Mutating an antibody Fv against a phage tail assembly protein

The target is a phage tail assembly protein, or possibly one domain of it: MSQTQSDTFKLSYPFTTAAGTRVEQVELKRLTVKDLKQVRKISKDPADWDEPLIARSTGILPEDLDNMDLTDYMELQKRFQQVTGLGKSDENADAGAGAAGEVV

The starting Fv, with heavy (H:) and light (L:) chains each numbered sequentially: VH: EVKLVESGGDLVKPGGSLKLSCAASGFTFSSFKMSWVRQTPDKRLEWVATISRDGSLTYYPDSVKGRFTISRDNAKNTLYLQIDSLKSEDTAIYFCARDKVHNVYSYWGQGTSVTVSS VL: DIVMTQSPATLSVTPGDRVSLSCRASQTIGGGVHWYQQKSHESPRLLIKFASQLMSGIPSRFSGSGSGSDFTLSINSVEPEDVGVYYCQNGNTKLVTFGGGTKLEIK

Predicted structure:
């Protein structure tokens, strides 16, 4: 709710999911601690968490994210980081917070 | 500790067949798409197959389409590559790789060697 | 198919040198380039994804840049342990291709 103004963006390159749904914009919903707990069951490596968390936040299946144009996917990653604070740049993670080299 | 272990590589004659396996551990196998990438003797890397998380979607380059079949058994945490109608250009080390969105190959096995020689 | 062209083919350096490895795509691919290191007798190891995102556990002397069709892997002070072959890869799901590699060696 309080982060909703960064929650929606229009794709530069709309696409169609495997199920036939046309995607022209993406809404990023707030995630909860429950979401993170579920994703940690998939892998203990924090570098693996961004994809399933993005899928949960957007409601777009991982397989369908593969059909998203790379320009839009990279913008999605950037907005996801801004909304959640996860997936800080790996350059910054090495330099400023060696203990926090977790998420991309 | 993600671990991927390939097996099944052998010396075969042109026109023969092999089935390669990749045993996965240290992560929830069914939550990741998987790929096979081969390294030819000249050290070039070539992607040869990708399979979706539940196995329902498969992808191949034209160079191997129709001859290679990727499959997975999520209950056994095992990835497979069936290689038919082998040609000399299929000689390579075959790696299985854990694959992420936009083909980020985050972990690779140690490879299994396939040699096609008459 | 998208051709990924790496140059130079071989780069001989002295420890401490700053080096740059070039990767050029035959068409625009945005930031969808991934970089791998392969040391002798080892499997490839992911260093950088999406052109510039350094993987956890990779030394900060490695960095990546570029967009569109021209990409660079940089090592700002080469260490002896960096010897190996470096590959770039386009991230296109349907048309995954790798560059031919750049061999980094110590003089």
């Amino acid at each position: 709710m309080s982060q909703t103004q960064s929650d929606t963006f229009k794709l530069s390159y709309p696409f169609t999911t495997a199920a036939g749904t046309r995607v022209e914009q993406v809404e990023l919903k707030r995630l909860t601690v429950k979401d993170l707990k579920q994703v940690r069951k998939i892998s203990k490596d924090p570098a693996d968490w961004d994809e399933p968390l993005i899928a949960r936040s957007t409601g777009i299946l991982p397989e369908d994210l593969d059909n998203m144009d790379l320009t839009d996917y990279m913008e999605l990653q950037k907005r996801f980081q801004q909304v959640t604070g996860l997936g800080k740049s790996d350059e910054n993670a090495d330099a400023g917070a060696g203990a926090a080299g977790e998420v991309v | 500790e993600v671990k991927l272990v390939e097996s099944g590589g052998d010396l075969v004659k042109p026109g023969g067949s092999l089935k390669l396996s990749c045993a996965a551990s240290g992560f929830t196998f069914s939550s990741f798409k998987m790929s096979w990438v081969r390294q030819t003797p000249d050290k070039r890397l070539e992607w040869v197959a990708t399979i979706s998380r539940d196995g329902s979607l498969t992808y191949y380059p034209d160079s191997v389409k129709g001859r290679f079949t990727i499959s997975r058994d999520n209950a056994k945490n095992t990835l497979y590559l069936q290689i038919d109608s082998l040609k000399s250009e299929d000689t390579a080390i075959y790696f299985c790789a854990r694959d992420k969105v936009h083909n980020v190959y985050s972990y690779w096995g140690q490879g299994t060697s396939v040699t096609v020689s008459s | 198919d998208i051709v990924m062209t790496q140059s130079p083919a071989t780069l001989s350096v002295t420890p401490g040198d700053r080096v740059s490895l070039s990767c050029r795509a035959s068409q625009t691919i945005g930031g969808g380039v991934h970089w791998y290191q392969q040391k002798s007798h080892e499997s490839p190891r992911l260093l950088i994804k999406f052109a510039s995102q350094l993987m956890s556990g990779i030394p900060s002397r490695f960095s990546g840049s570029g967009s569109g069709s021209d990409f660079t892997l940089s090592i700002n002070s080469v260490e002896p342990e960096d010897v190996g072959v470096y590959y770039c890869q386009n991230g296109n799901t349907k048309l995954v291709t790798f560059g031919g590699g750049t061999k980094l060696e110590i003089k």

Every structure and outcome described here is computed rather than measured.

Problem: How does L:Ser52Asn, in CDR-L2, compare with the starting design, our first reference?

Solution: It is predicted to be neutral. The serine only grazes Glu91 (residues without a prefix are the target's), and the asparagine makes no lasting contact, so little seems to be at stake here. The reference stays.

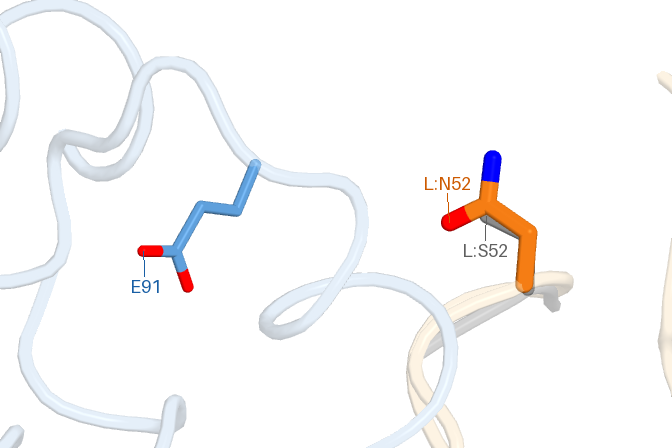
L:Ser52Asn near target Glu91, with the old side chain gray, the new one orange and target residues blue. Here and below, any dashes link polar atoms that lie close in one sampled model; the text follows the consensus of the predictions, so the two can differ.

Problem: What do H:Lys100Asp and H:His102Trp do together in CDR-H3?

Solution: The modelled interface deteriorates. In the reference, H:Lys100 forms salt bridges with Asp48 and Asp50, while H:His102 hydrogen-bonds to Asp66 and Met68 and rests against Leu70 and Tyr73. The variant cannot be placed reliably, so its contacts are unknown. An aspartate may be repelled by the acidic patch, or tryptophan may be too bulky.

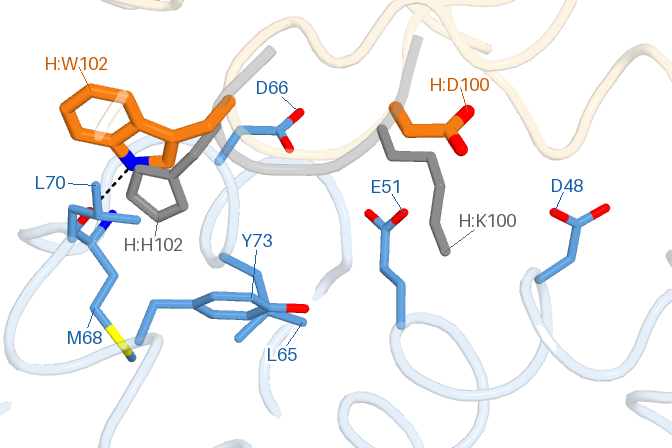
H:Lys100Asp and H:His102Trp with target Asp48, Glu51, Asp66, Leu70 and Tyr73.

Problem: What follows from H:Lys33His in CDR-H1 with H:Arg53Met in CDR-H2?

Solution: This variant scores far below the reference. The original residues form salt bridges with Asp66 and Glu63, respectively. No dependable binding geometry emerges for the variant, but removing two positive charges opposite an acidic helix is a plausible cause.

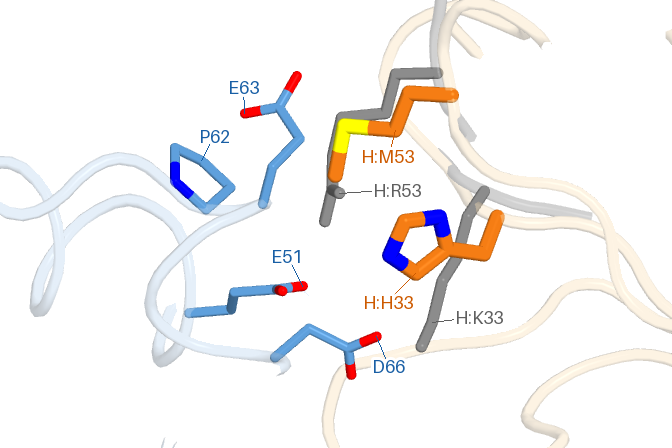
H:Lys33His and H:Arg53Met with target Glu51, Pro62, Glu63 and Asp66.

Problem: How does the light chain respond to L:Gly31Asp in CDR-L1 and L:Phe50Leu in CDR-L2?

Solution: The pair is predicted to be deleterious. The phenylalanine covers Leu70, Tyr73, Met74 and Gln77, whereas leucine reaches only Met74. The new aspartate also meets Met74, but a charged group is probably a poor substitute for a ring on this largely nonpolar surface. H:Val101 and H:His102 also lose contacts with Asp66.

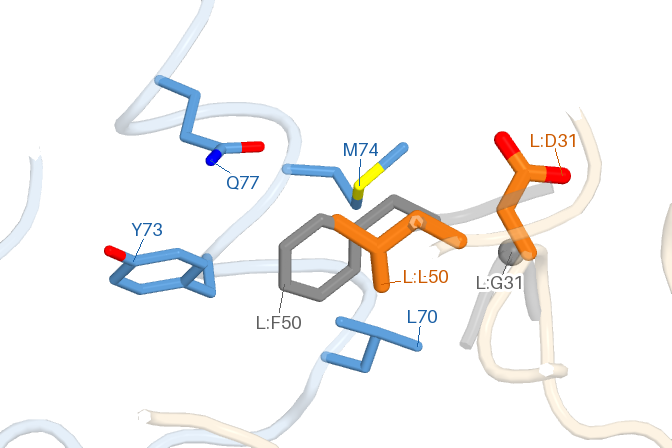
L:Gly31Asp and L:Phe50Leu with target Leu70, Tyr73, Met74 and Gln77.

Problem: What happens with H:Lys33Arg and, in CDR-H3, H:Asn103Pro?

Solution: The variant scores below the reference. H:Lys33 pairs with Asp66, which H:Asn103 only brushes. Arginine keeps the charge but changes the shape, and proline could distort the loop. The modelled placement is too uncertain for contacts to explain the result.

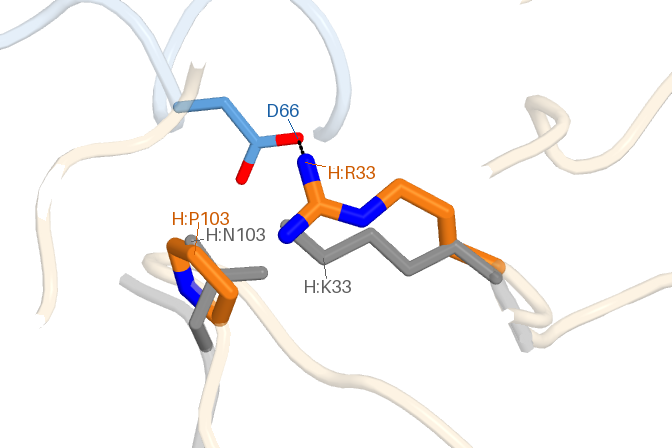
H:Lys33Arg and H:Asn103Pro near target Asp66.

Problem: What is the effect of H:Lys100Ser with H:Ser106Arg, both in CDR-H3?

Solution: The modelled interface improves, and this variant becomes the reference. H:Ser100 gives up the lysine's salt bridges to Asp48 and Asp50 and hydrogen-bonds to Glu51. Position 106, previously without a stable contact, now forms a salt bridge with Asp45. The binder shifts, and L:Lys49 loses Asp50. The positive charge may be better placed at 106, although neither mutation is tested alone.

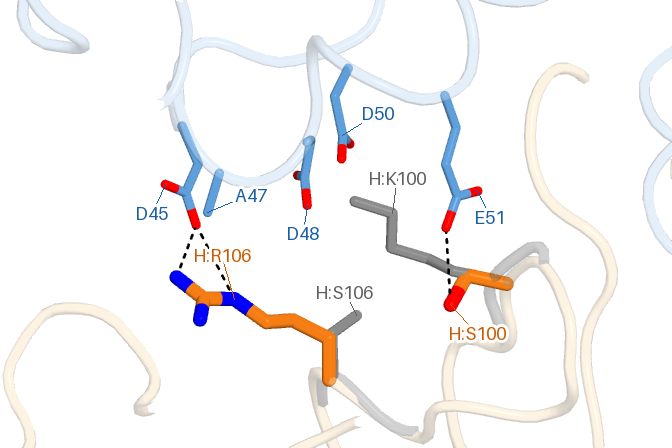
H:Lys100Ser and H:Ser106Arg with target Asp45, Ala47, Asp48, Asp50 and Glu51.

Problem: How does the reference fare with H:Thr28Ser in CDR-H1 and H:His102Phe?

Solution: The combination is predicted to be beneficial, and both mutations are carried forward. H:Ser28 loses a hydrogen bond to the Lys41 backbone but keeps its contacts with Ile42. H:Phe102 gives up the hydrogen bond to Met68 and stays against Leu70 and Tyr73, neighbors that may suit a nonpolar ring better. Meanwhile H:Arg106 gains Asp48, and H:Arg53 switches from Glu63 to Glu51, so the credit cannot be assigned to one change.

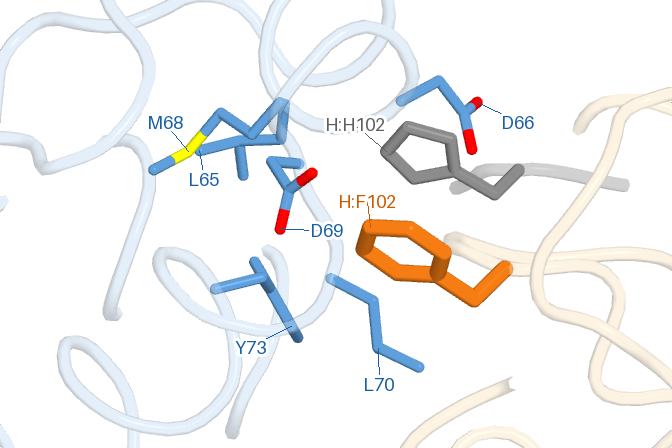
H:His102Phe with target Asp66, Met68, Leu70 and Tyr73.

Problem: What comes of combining H:Lys33His with H:Arg106Phe?

Solution: The modelled interface deteriorates sharply. Histidine turns the salt bridge with Asp66 into a hydrogen bond, and phenylalanine trades salt bridges with Asp45 and Asp48 for contact with Ala47. H:Val101 also loses its contacts with Leu65 and Asp66 and its hydrogen bond to Glu51. Losing positive charge at two acidic sites is the likely cost.

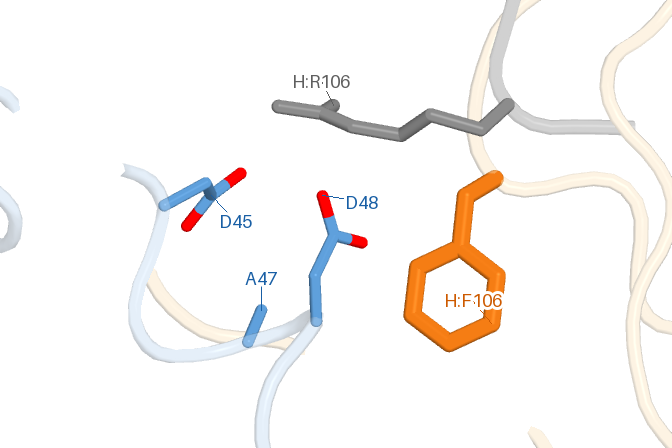
H:Arg106Phe with target Asp45, Ala47 and Asp48.

Problem: Where does a variant carrying H:Phe102Tyr and L:Phe50Leu stand?

Solution: It scores far below the reference. Tyrosine stays against Leu70 and Tyr73 and adds hydrogen bonds to the Met68 and Leu70 backbone, but loses the backbone hydrogen bond to Asp66. Leucine touches only Leu70, leaving Tyr73, Met74 and Gln77. Both variants containing L:Phe50Leu lose ground, which suggests that the ring matters, though each includes a second mutation.

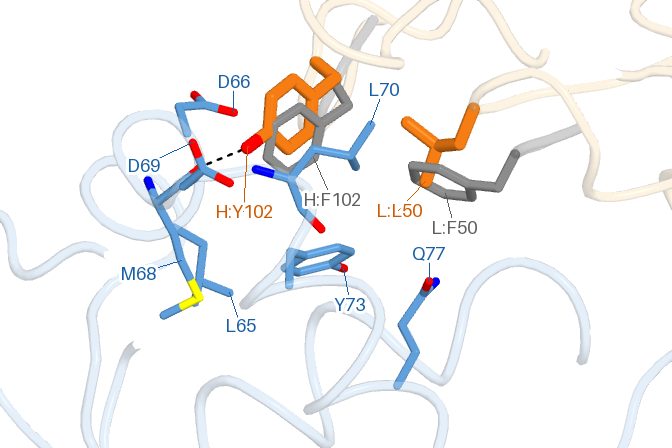
H:Phe102Tyr and L:Phe50Leu with target Asp66, Met68, Leu70, Tyr73 and Gln77.

Problem: What does H:Val101Arg, in CDR-H3, do on its own?

Solution: It is predicted to be beneficial and gives a new reference. Arginine keeps the valine's backbone hydrogen bond to Glu51 and its packing against Glu51, Leu65, Asp66 and Tyr73. It adds a salt bridge with Asp66 and hydrogen bonds to Tyr73 and the Pro62 backbone. H:Lys33 and H:Phe102 lose their bonds to Asp66, and H:Arg53 loses Glu51. A long nonpolar stem with a charged tip appears to serve this mixed site well enough to outweigh those losses.

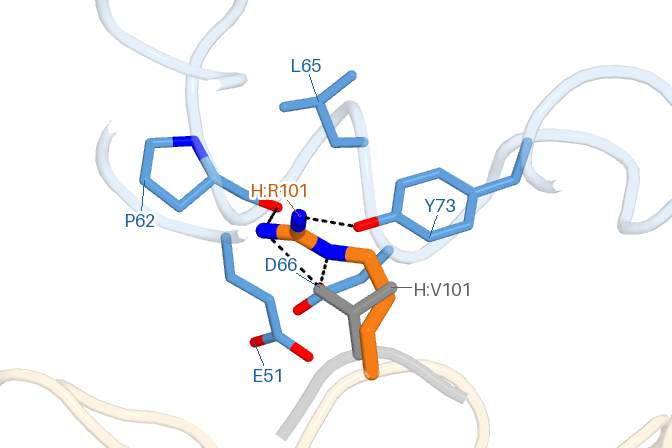
H:Val101Arg with target Glu51, Pro62, Leu65, Asp66 and Tyr73.

Problem: What results from H:Ser31Gly in CDR-H1 with H:Arg98Tyr in CDR-H3?

Solution: The pair is predicted to be strongly deleterious. Glycine loses the serine's contact with Ile42, tyrosine offers Asp48 a hydrogen bond in place of a salt bridge, and the binder moves. Either the lost packing or the lost charge could be responsible.

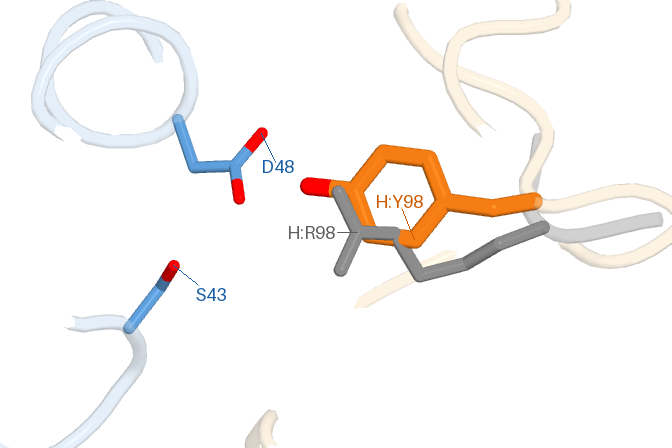
H:Arg98Tyr with target Ser43 and Asp48.

Problem: How do H:Ser28Ala and H:Arg101Val compare with the reference?

Solution: The modelled interface deteriorates. Alanine keeps the serine's contacts with Ile42, including the hydrogen bond between backbones, which needs no particular side chain. Valine loses the polar contacts of the arginine's tip with Pro62, Asp66 and Tyr73, although neighboring residues recover their earlier bonds. Since the opposite mutation helps on its own, position 101 probably accounts for the drop.

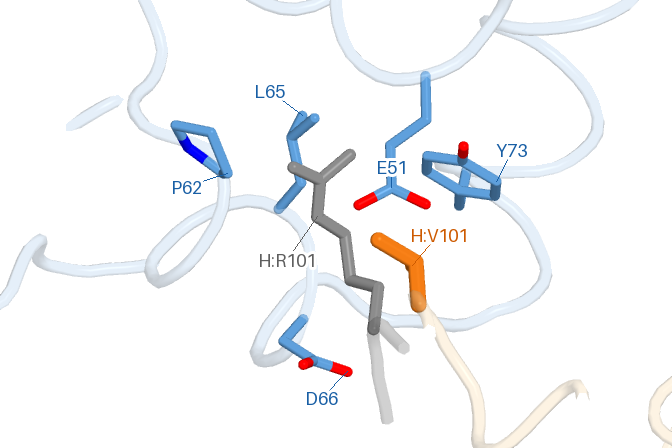
H:Arg101Val with target Glu51, Pro62, Leu65, Asp66 and Tyr73.

Problem: What happens when H:Arg101Asn accompanies H:Arg106Tyr?

Solution: This variant scores below the reference. The shorter asparagine still meets Glu51 and Asp66 but forms no salt bridge and misses Pro62, Leu65 and Tyr73. Tyrosine loses the salt bridge with Asp45 and merely skims Ala47, Asp48 and Asp50. The binder shifts, and salt bridges regained by H:Lys33 and L:Lys49 apparently do not make up for the two arginines.

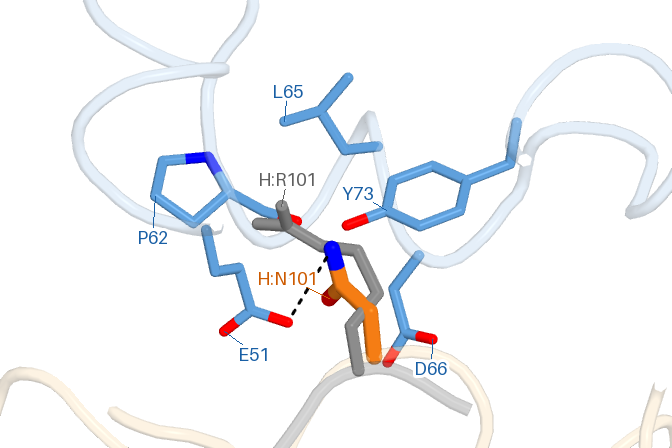
H:Arg101Asn with target Glu51, Pro62, Leu65, Asp66 and Tyr73.

Problem: What do H:Phe32Gln in CDR-H1 and H:Tyr107Met in CDR-H3 do?

Solution: The modelled interface deteriorates greatly. H:Phe32 lies against Ile42 and H:Tyr107 hydrogen-bonds to Asp45, while neither replacement holds a stable contact. The binder shifts, and H:Arg106 moves from Asp45 to Asp48. The two aromatic residues may help seat this side of the interface.

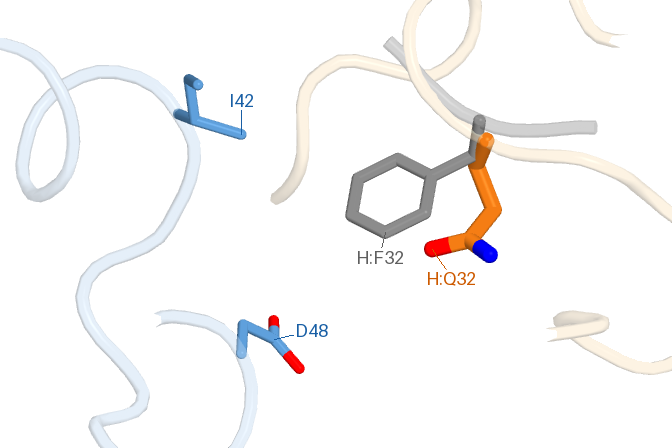
H:Phe32Gln with target Ile42 and Asp48.

Problem: What is the outcome of H:Phe27Trp with H:Phe32Trp in CDR-H1?

Solution: The variant scores about level with the reference, which is retained. Position 27 only grazes Ile42 with either ring. H:Trp32 keeps Ile42 and extends to Ser43 and Asp48, while the binder shifts and H:Arg106 gains Asp48. A larger ring seems to be tolerated, but the extra contacts bring no predicted gain.

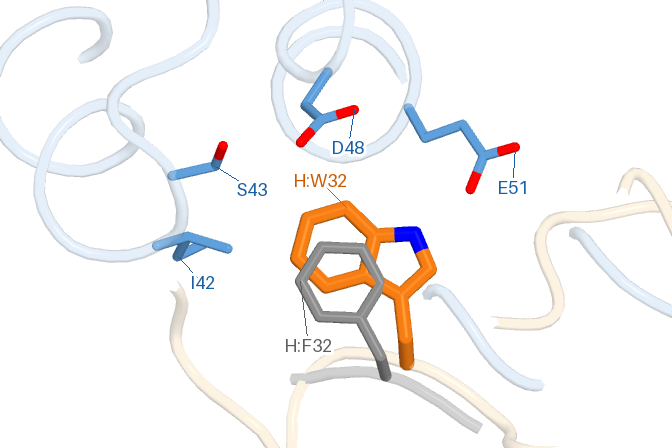
H:Phe32Trp with target Ile42, Ser43, Asp48 and Glu51.

Problem: How does H:Arg101Asn fare alongside H:Phe102Ile?

Solution: The variant falls far below the reference. Asparagine keeps Glu51 and touches Tyr73, but loses Pro62 and Leu65 and has only a hydrogen bond to Asp66. The binder also shifts. Losing the arginine probably contributes. Isoleucine still meets Leu70 and Tyr73, so the contacts do not reveal whether losing the ring adds to the cost.

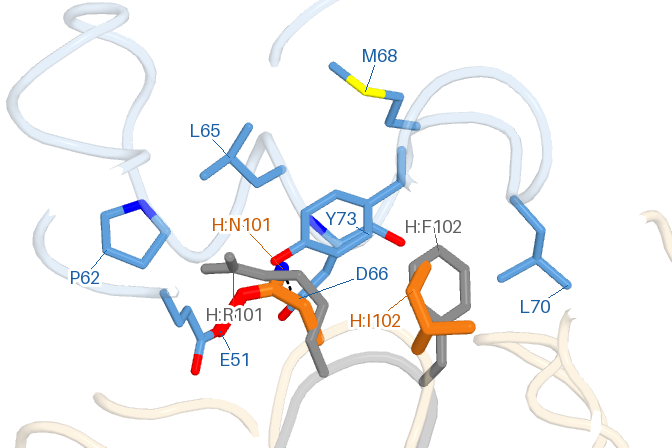
H:Arg101Asn and H:Phe102Ile with target Glu51, Pro62, Leu65, Asp66, Leu70 and Tyr73.

The best design carries H:Thr28Ser, H:Lys100Ser, H:Val101Arg, H:His102Phe and H:Ser106Arg. It scores far above the starting design, and its interface is predicted with confidence.

Its sequence is: VH: EVKLVESGGDLVKPGGSLKLSCAASGFSFSSFKMSWVRQTPDKRLEWVATISRDGSLTYYPDSVKGRFTISRDNAKNTLYLQIDSLKSEDTAIYFCARDSRFNVYRYWGQGTSVTVSS VL: DIVMTQSPATLSVTPGDRVSLSCRASQTIGGGVHWYQQKSHESPRLLIKFASQLMSGIPSRFSGSGSGSDFTLSINSVEPEDVGVYYCQNGNTKLVTFGGGTKLEIK

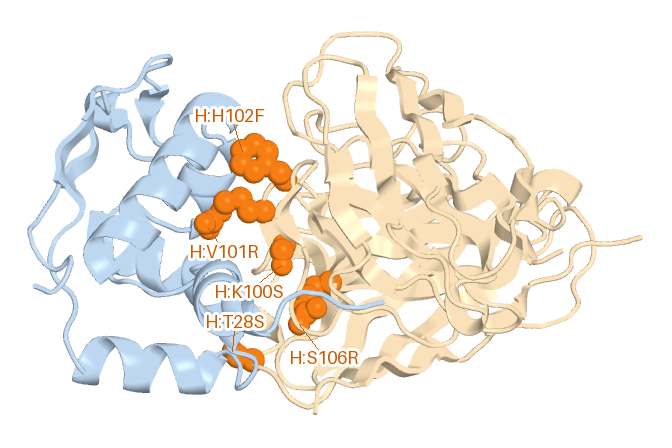
The final complex, with the target pale blue, the binder pale orange and side chains that differ from the start as orange spheres.

The predictions favor well-placed positive charges against this target's acidic residues. The firmest case is arginine at H:101, which pairs with Asp66 while lying against Leu65 and Tyr73. Arginines at H:53, H:98 and H:106 meet Asp66, Asp48 and Asp45, respectively. Placement seems to matter more than the number of salt bridges, since the design advances while giving up those of H:Lys100 and H:Lys33.

The predictions also favor aromatic rings beside the nonpolar patches: phenylalanine at H:102 against Leu70 and Tyr73, phenylalanine at L:50 against Leu70, and phenylalanine or tryptophan at H:32 against Ile42. H:Ser28 and H:Ser31 complete the contact with Ile42, while H:Tyr107 and L:Gln53 hydrogen-bond to Asp45 and Gln77.

The changes to avoid are uncharged replacements for the interface arginines, aspartate at H:100, histidine or arginine at H:33, leucine at L:50, glutamine at H:32, and tryptophan, tyrosine or isoleucine at H:102. These cautions come from variants with paired mutations, so the individual effects are less certain than the predicted benefit of H:Val101Arg.